# Shaping a minibinder against a Planctomycetia phosphoesterase

This site on a Planctomycetia phosphoesterase posed a mixed chemical problem. Across helices, strands and loops, greasy and aromatic side chains lay among histidines, threonines and glutamates, and a 65-residue minibinder had to accommodate both kinds. The structures and binding effects described here were a prediction model's estimates, and none was measured.

Target: MKLGILSDTHGNIENTKRAMDIFRLHGVSEIIHCGDVGSAEVVKILAEIPCHFVFGNTDMPGTIRKAVLEAGQTCWDYLGTIEREGSQIAFLHGHDWRTLEELVQSGRFQLICTGHTHEFHWMIHGETKLLNPGALHRTAAPSVAILKLPELQVELERV

Starting binder, the first running best: SLAERLGERMAPVVARFQATGDPDAEEVYRIAAELGIELPPNNEDYLRQLLILLAAGPVEIVRRQ

Predicted complex (target, then binder):
């Protein structure tokens, strides 16, 4: 299966729509948004595919939670966990680095998805992989990631 | 391996980071440059995420071309 991973949309409608087109083109069946959503309209655009949300440090939690629930999607507040095709996956914004440290040290997760840094990265420590899909907020290099399971293979897609 | 050398060179920085929360960005960038590892400039949050992984063991950083 393929997961679409994005973060730090900050209410950017145009780049969110482009990201959604990329996800559809690649056959993405489920989306993880790693926080700093920025607006309810971003939630609406993504909600055509099953989508998971966490809060970033710039989000208004009540506003984002309401939008996610009204769209029939899943809001995890600050930390989400799912299991897909044998992989334990955690996702959080990553601005709370103490929580991120605990997740890494636990050894429970094959994949941890973050945002916040506005930089794509794919870092490997043993069986644990740390993915940041980059940002969609007005940057020189807007990006999303597509993750193929069970292989844990990542593709960076420029938006 | 480069992952093992990175971990060895960063060990004092990791120790200070765990004690203080300070990533010591100047030292991290200096070590990375000496090892030929390219890191995003002026991004302390990126450095914190790297140091968190390095505290758990050797890290391979994968960059897209």
């Amino acid at each position: 299966m393929k997961l679409g991973i994005l973060s730090d949309t900050h209410g950017n409608i145009e780049n969110t729509k482009r990201a959604m087109d990329i996800f559809r083109l690649h056959g993405v069946s489920e989306i993880i948004h790693c926080g700093d959503v920025g607006s309810a309209e971003v939630v609406k655009i993504l909600a055509e595919i099953p989508c998971h949300f966490v809060f970033g440090n710039t989000d208004m939690p009540g506003t984002i939670r309401k939008a996610v629930l009204e769209a029939g999607q899943t809001c995890w507040d600050y930390l989400g966990t799912i299991e897909r095709e044998g992989s334990q996956i955690a996702f959080l914004h990553g601005h709370d680095w103490r929580t991120l440290e605990e997740l890494v040290q636990s050894g429970r997760f094959q994949l941890i998805c973050t945002g916040h840094t506005h930089e794509f990265h794919w870092m490997i420590h043993g069986e644990t992989k740390l993915l940041n899909p980059g940002a969609l907020h007005r940057t020189a290099a807007p990006s999303v990631a597509i993750l193929k399971l069970p292989e844990l293979q990542v593709e960076l897609e420029r938006v | 391996s480069l992952a093992e050398r990175l971990g060895e060179r960063m060990a004092p920085v990791v120790a200070r980071f765990q004690a203080t929360g300070d990533p010591d960005a100047e030292e991290v960038y200096r070590i990375a440059a000496e090892l030929g590892i390219e890191l995003p400039p002026n991004n302390e949050d990126y450095l914190r995420q790297l140091l968190i992984l390095l505290a758990a063991g050797p890290v391979e950083i994968v960059r897209r071309q």

## P58Y

Applied to the starting binder, P58Y was predicted to disfavor binding strongly. The loop proline's backbone had hydrogen-bonded to target H125, but the variant could not be placed reliably. Proline's ring may have held the loop in shape for that bond.

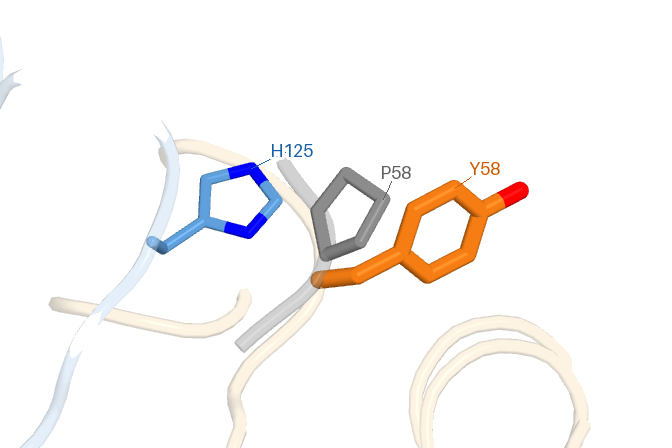
P58Y near target H125, with the old side chain in gray, the new in orange and the target in blue. The close-ups each come from a single predicted structure, whose polar contacts are dashed; some don't hold up in repeat predictions, and the text doesn't count them.

## N43K

If N43K were made, binding would probably be compromised. Lysine kept this loop position's hydrogen bond to the target T117 backbone and added a salt bridge with E119. However, binder Q49 lost its hydrogen bonds and I52 left target V104, so the new pairing may have cost a better fit elsewhere.

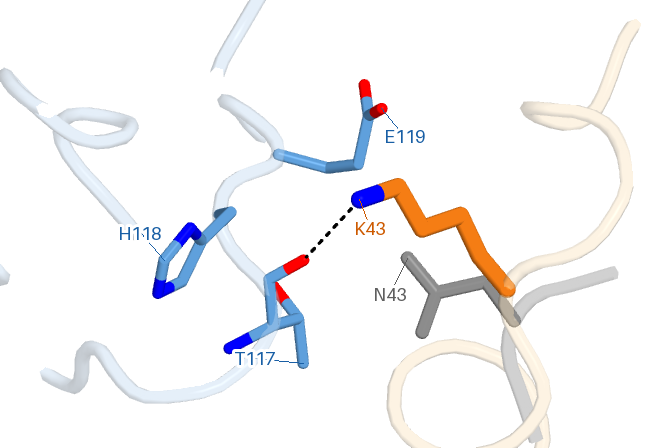
N43K with target T117, H118 and E119.

## R48Y

The R48Y variant's modelled grip was looser than before. Arginine, on the binder's third helix, had lain against target W97, whereas tyrosine found no lasting partner. A flexible, cationic chain presumably suited the indole better than a stiff ring did.

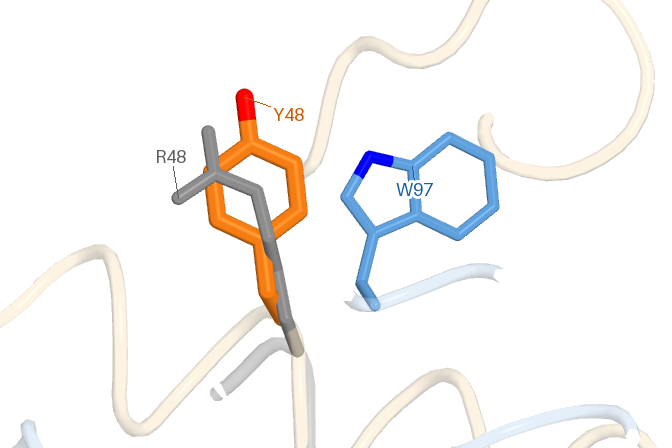
R48Y beside target W97.

## E60P

The E60P variant was a far worse predicted binder than the running best. E60, in the binder's tail, had paired backbone to backbone with target I124, and the variant had no dependable pose. Proline lacks an amide hydrogen and restricts the backbone, either of which could have spoiled the pairing.

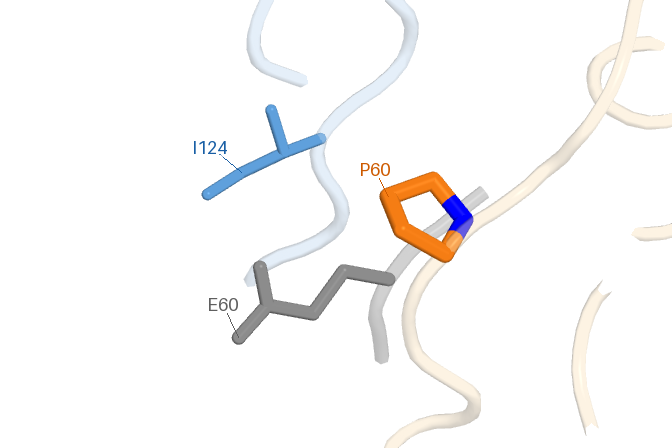
E60P beside target I124.

## L50R

With L50R introduced, the computed verdict was severe impairment. The third-helix leucine had rested on target M123; with arginine, no credible complex emerged. A charge was probably hard to accommodate against methionine's nonpolar side chain.

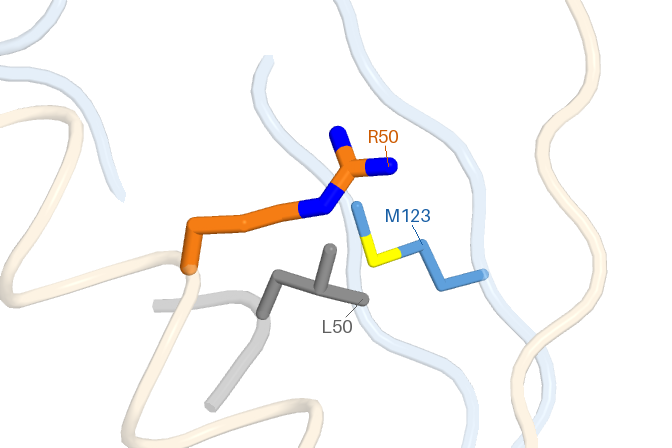
L50R beside target M123.

## R64F

Next to the running best, the R64F variant was predicted to bind better. Near the tail's end, arginine had reached only target L156, while phenylalanine gathered F120, W122, V154 and L156 around it. This aromatic and aliphatic patch apparently preferred an uncharged ring. The variant became the running best.

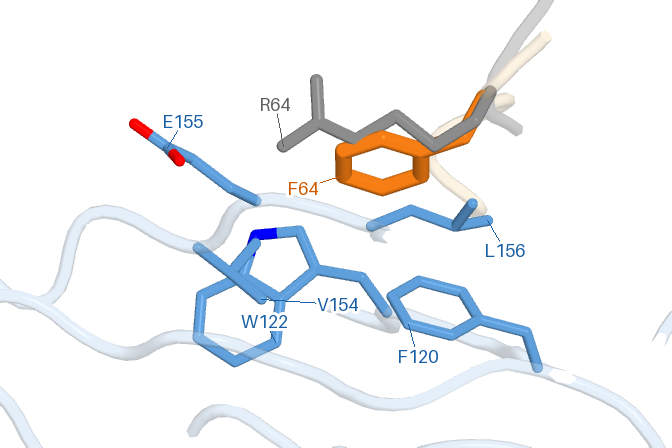
R64F with target F120, W122, V154, E155 and L156.

## Y46S and V62D

Together, Y46S and V62D strongly disfavored binding in the model. On the third helix, tyrosine had covered target T117, E119, H121 and M123; serine only grazed the first two. In the tail, aspartate retained valine's contacts with target W122 but lost I124, and binder F64 slipped off F120 and L156. Both replacements removed nonpolar surface, and their effects could not be separated.

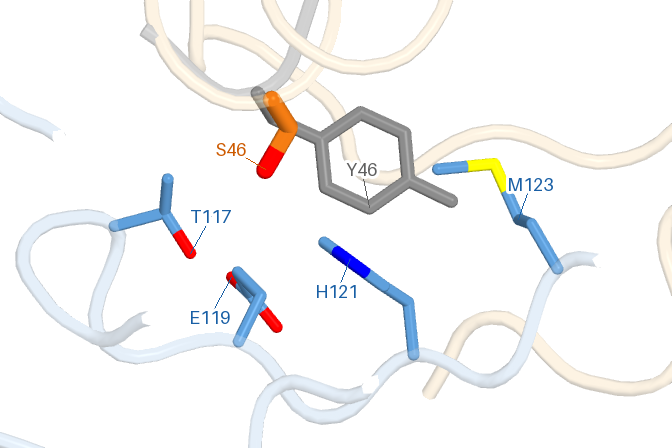
Y46S with target T117, E119, H121 and M123.

## P23F and Q49D

If P23F and Q49D were both made, binding would probably be improved. Loop position 23 had no consistent target contact with either residue. On the third helix, Q49 had touched target L100 and T117 and hydrogen-bonded to T114, H121 and the G115 backbone, whereas aspartate merely brushed that area. The contacts did not explain the gain, and neither replacement could be credited alone. Both entered the running best.

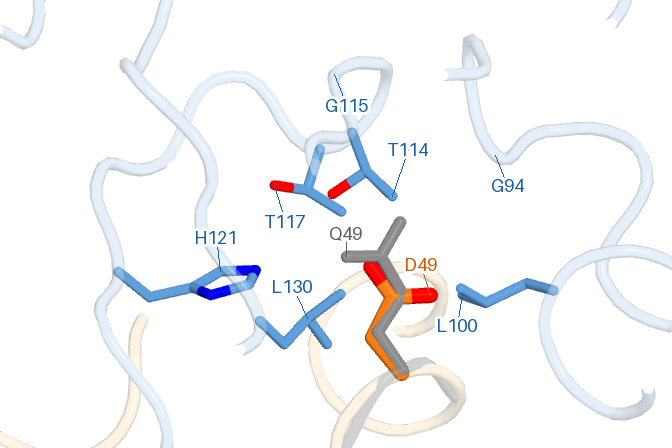
Q49D among target residues including L100, T114, G115, T117 and H121.

## A56K

The A56K variant's predicted grip was tighter than before. At the end of the third helix, lysine preserved alanine's packing and backbone hydrogen bond with target H125. It also lay along target V104 and hydrogen-bonded to its backbone, plausibly because a long chain could deliver an amine that far. A56K joined the running best.

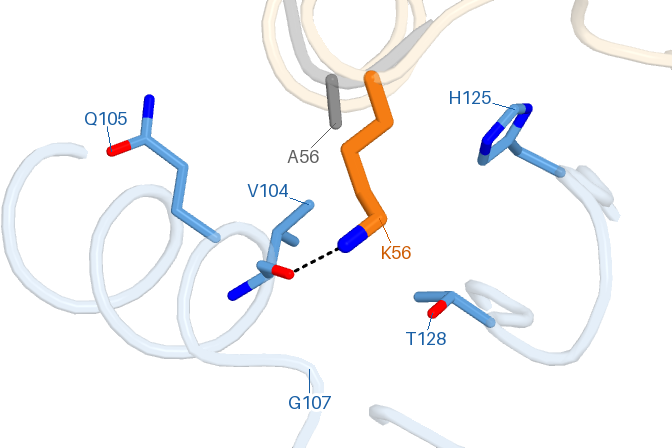
A56K with target V104, Q105, G107, H125 and T128.

## Y46R

The Y46R variant was a much worse binder than the running best in the model. Arginine gained a salt bridge with target E119 and a hydrogen bond to the F120 backbone, but abandoned H121 and M123. Binder F64 also left target F120 and W122. As with serine, losing the ring's broad coverage seemed costly, and new polar bonds did not compensate.

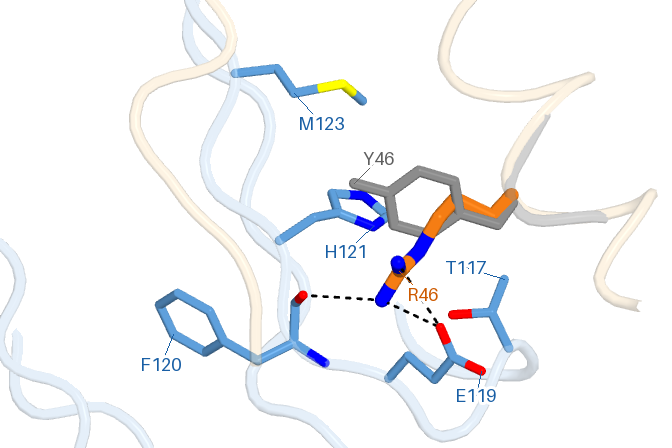
Y46R with target T117, E119, F120, H121 and M123.

## I61L

For I61L, the predicted verdict was essentially no change. Isoleucine in the tail had skimmed target W122 and M123, and leucine settled against M123. That modest nonpolar contact apparently added little, and the running best kept I61.

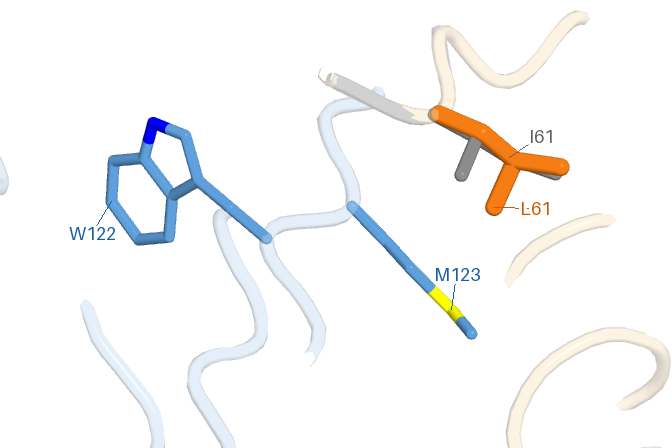
I61L beside target W122 and M123.

## D49G

Next to the running best, the D49G variant was expected to bind worse. Aspartate's light contacts gave way to a faint touch on target W97, while binder F17, L50 and I52 lost target W97, M123 and L100, respectively. Despite gains elsewhere, glycine's flexibility may have unsettled the third helix.

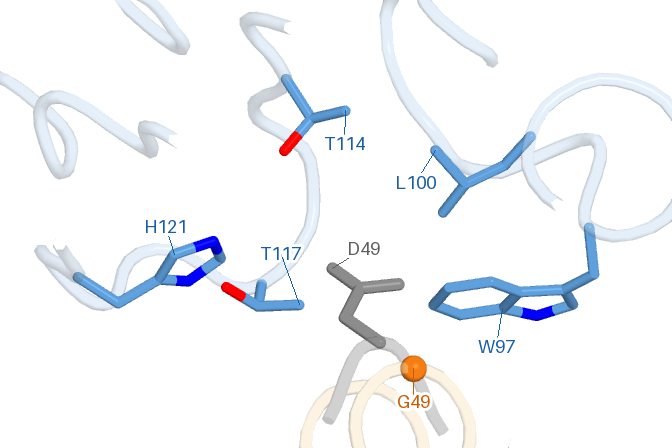
D49G with target W97, L100, T114, T117 and H121.

## P40F and I52A

Applied together, P40F and I52A were computed to disfavor binding heavily. The loop proline had leaned on target E119, and the third-helix isoleucine had spanned W97, L100, E101 and V104. The variant yielded no trustworthy pose. Alanine probably left a gap, though the bulky ring at 40 could also have been responsible.

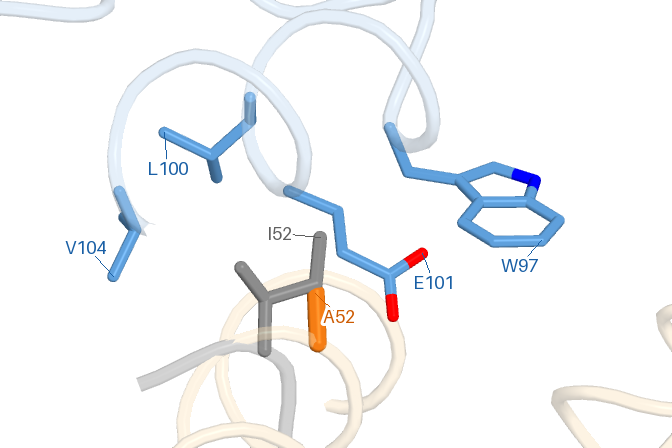
I52A with target W97, L100, E101 and V104.

## L53M

If L53M were made, binding would probably be about the same. Methionine retained this third-helix leucine's contacts with target M123, I124, T128 and L130, trading H125 for V104. The pocket seemed to accept either nonpolar chain, and L53 stayed.

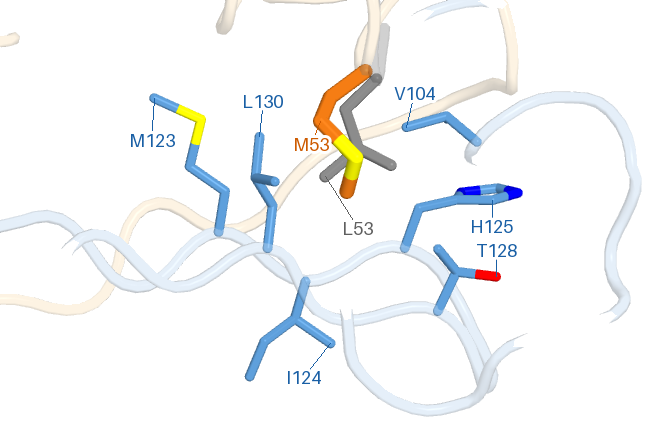
L53M with target V104, M123, I124, H125, T128 and L130.

## V59Y

The V59Y variant's computed grip was far looser than before. Valine in the tail had only grazed target M123, I124 and H125, and tyrosine made no persistent contact. Binder Y46 lost target M123, and L53 lost I124 and H125, suggesting that the larger residue disturbed how the binder sat on the strand.

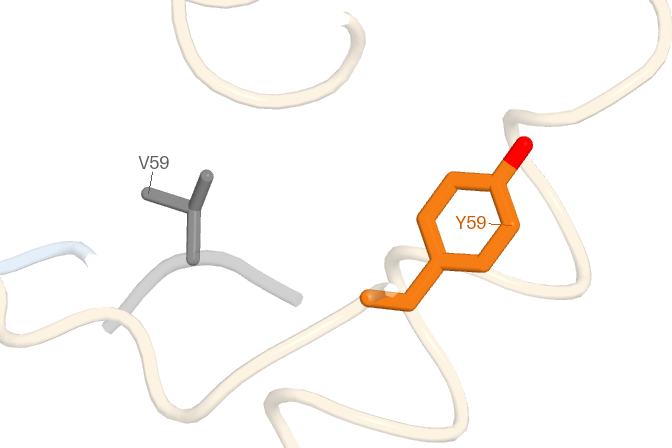
V59Y, with the old binder laid onto the new pose and no target residue close enough to draw.

## F17Y

The F17Y variant was predicted to be about as good a binder as the running best. On the first helix, phenylalanine had touched target W97; tyrosine instead packed against and hydrogen-bonded to E101, while binder I52 also lost W97. The exchange appeared to balance out, and F17 remained.

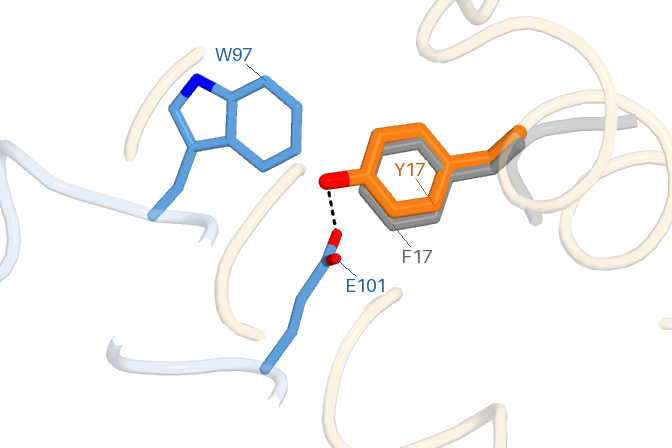
F17Y with target W97 and E101.

## I52R and L53Q

With I52R and L53Q introduced, the modelled verdict was major impairment. These helix neighbors had covered the target from W97 and V104 across to M123 and L130, and the variant found no convincing placement. Burying polar groups on that largely greasy surface was probably expensive, although neither replacement was tested alone.

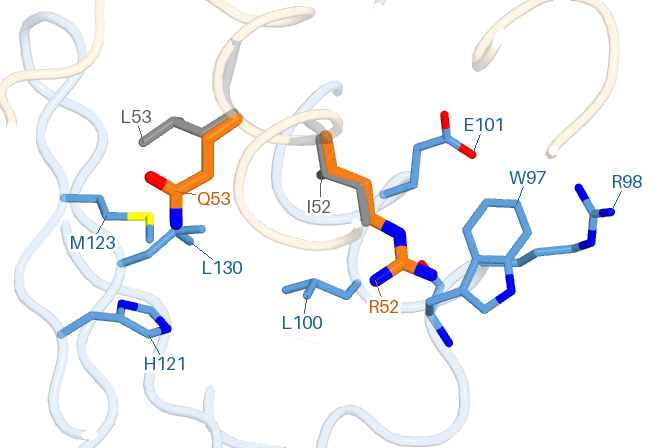
I52R and L53Q, with the variant laid onto the earlier design's pose, near target residues including W97, L100, M123 and L130.

## K56N

Next to the running best, the K56N variant was predicted to bind far worse. Asparagine still touched target V104 and H125 but lost the hydrogen bond to the V104 backbone, and binder L53 left target I124 and H125. Shorter reach may have contributed, but alanine had also lacked that bond, so it hardly explained so large a drop.

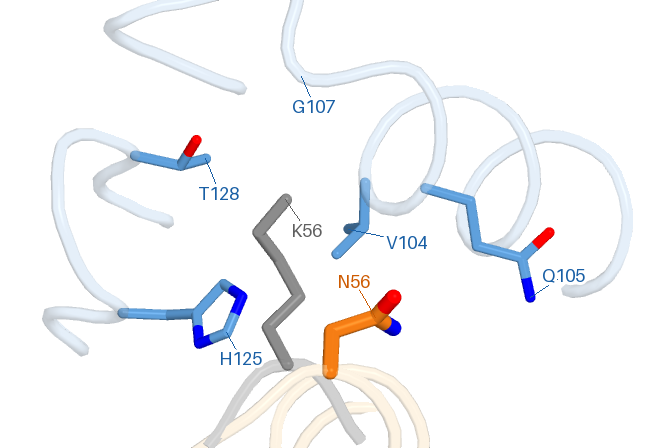
K56N with target V104, Q105, G107, H125 and T128.

## What this target wants from a binder

The best design carried P23F, Q49D, A56K and R64F. It was predicted to bind far better than the start, with a confidently modelled interface.

Final binder: SLAERLGERMAPVVARFQATGDFDAEEVYRIAAELGIELPPNNEDYLRDLLILLAKGPVEIVRFQ

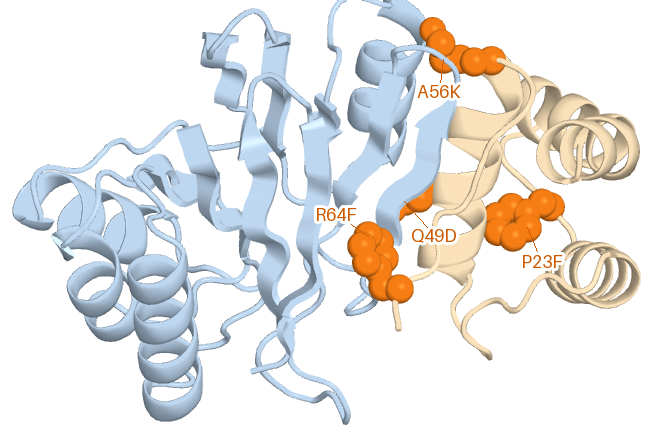
The final complex, with the target pale blue, the binder pale orange and side chains that differ from the start as orange spheres.

On the binder's third helix, the predictions favored a broad aromatic at 46 over target H121 and M123, arginine at 48 against W97, and nonpolar chains at 50, 52 and 53, though the evidence for 52 came only from paired replacements. Lysine suited 56, where it reached the target V104 backbone. Aspartate at 49 beat glycine, but its advantage over glutamine was seen only alongside P23F.

In the tail, they favored proline at 58, backbone pairing from 60 and 62 to target I124 and W122, and phenylalanine at 64 in the patch around target F120 and L156. Conservative replacements at binder positions 17, 53 and 61 were tolerated.

The predictions argued against proline at 60, a bulky ring at 59, asparagine at 56 and charge at 50. They also disfavored reaching for target E119 from 43 or 46, where each new salt bridge came with lost contacts and weaker predicted binding.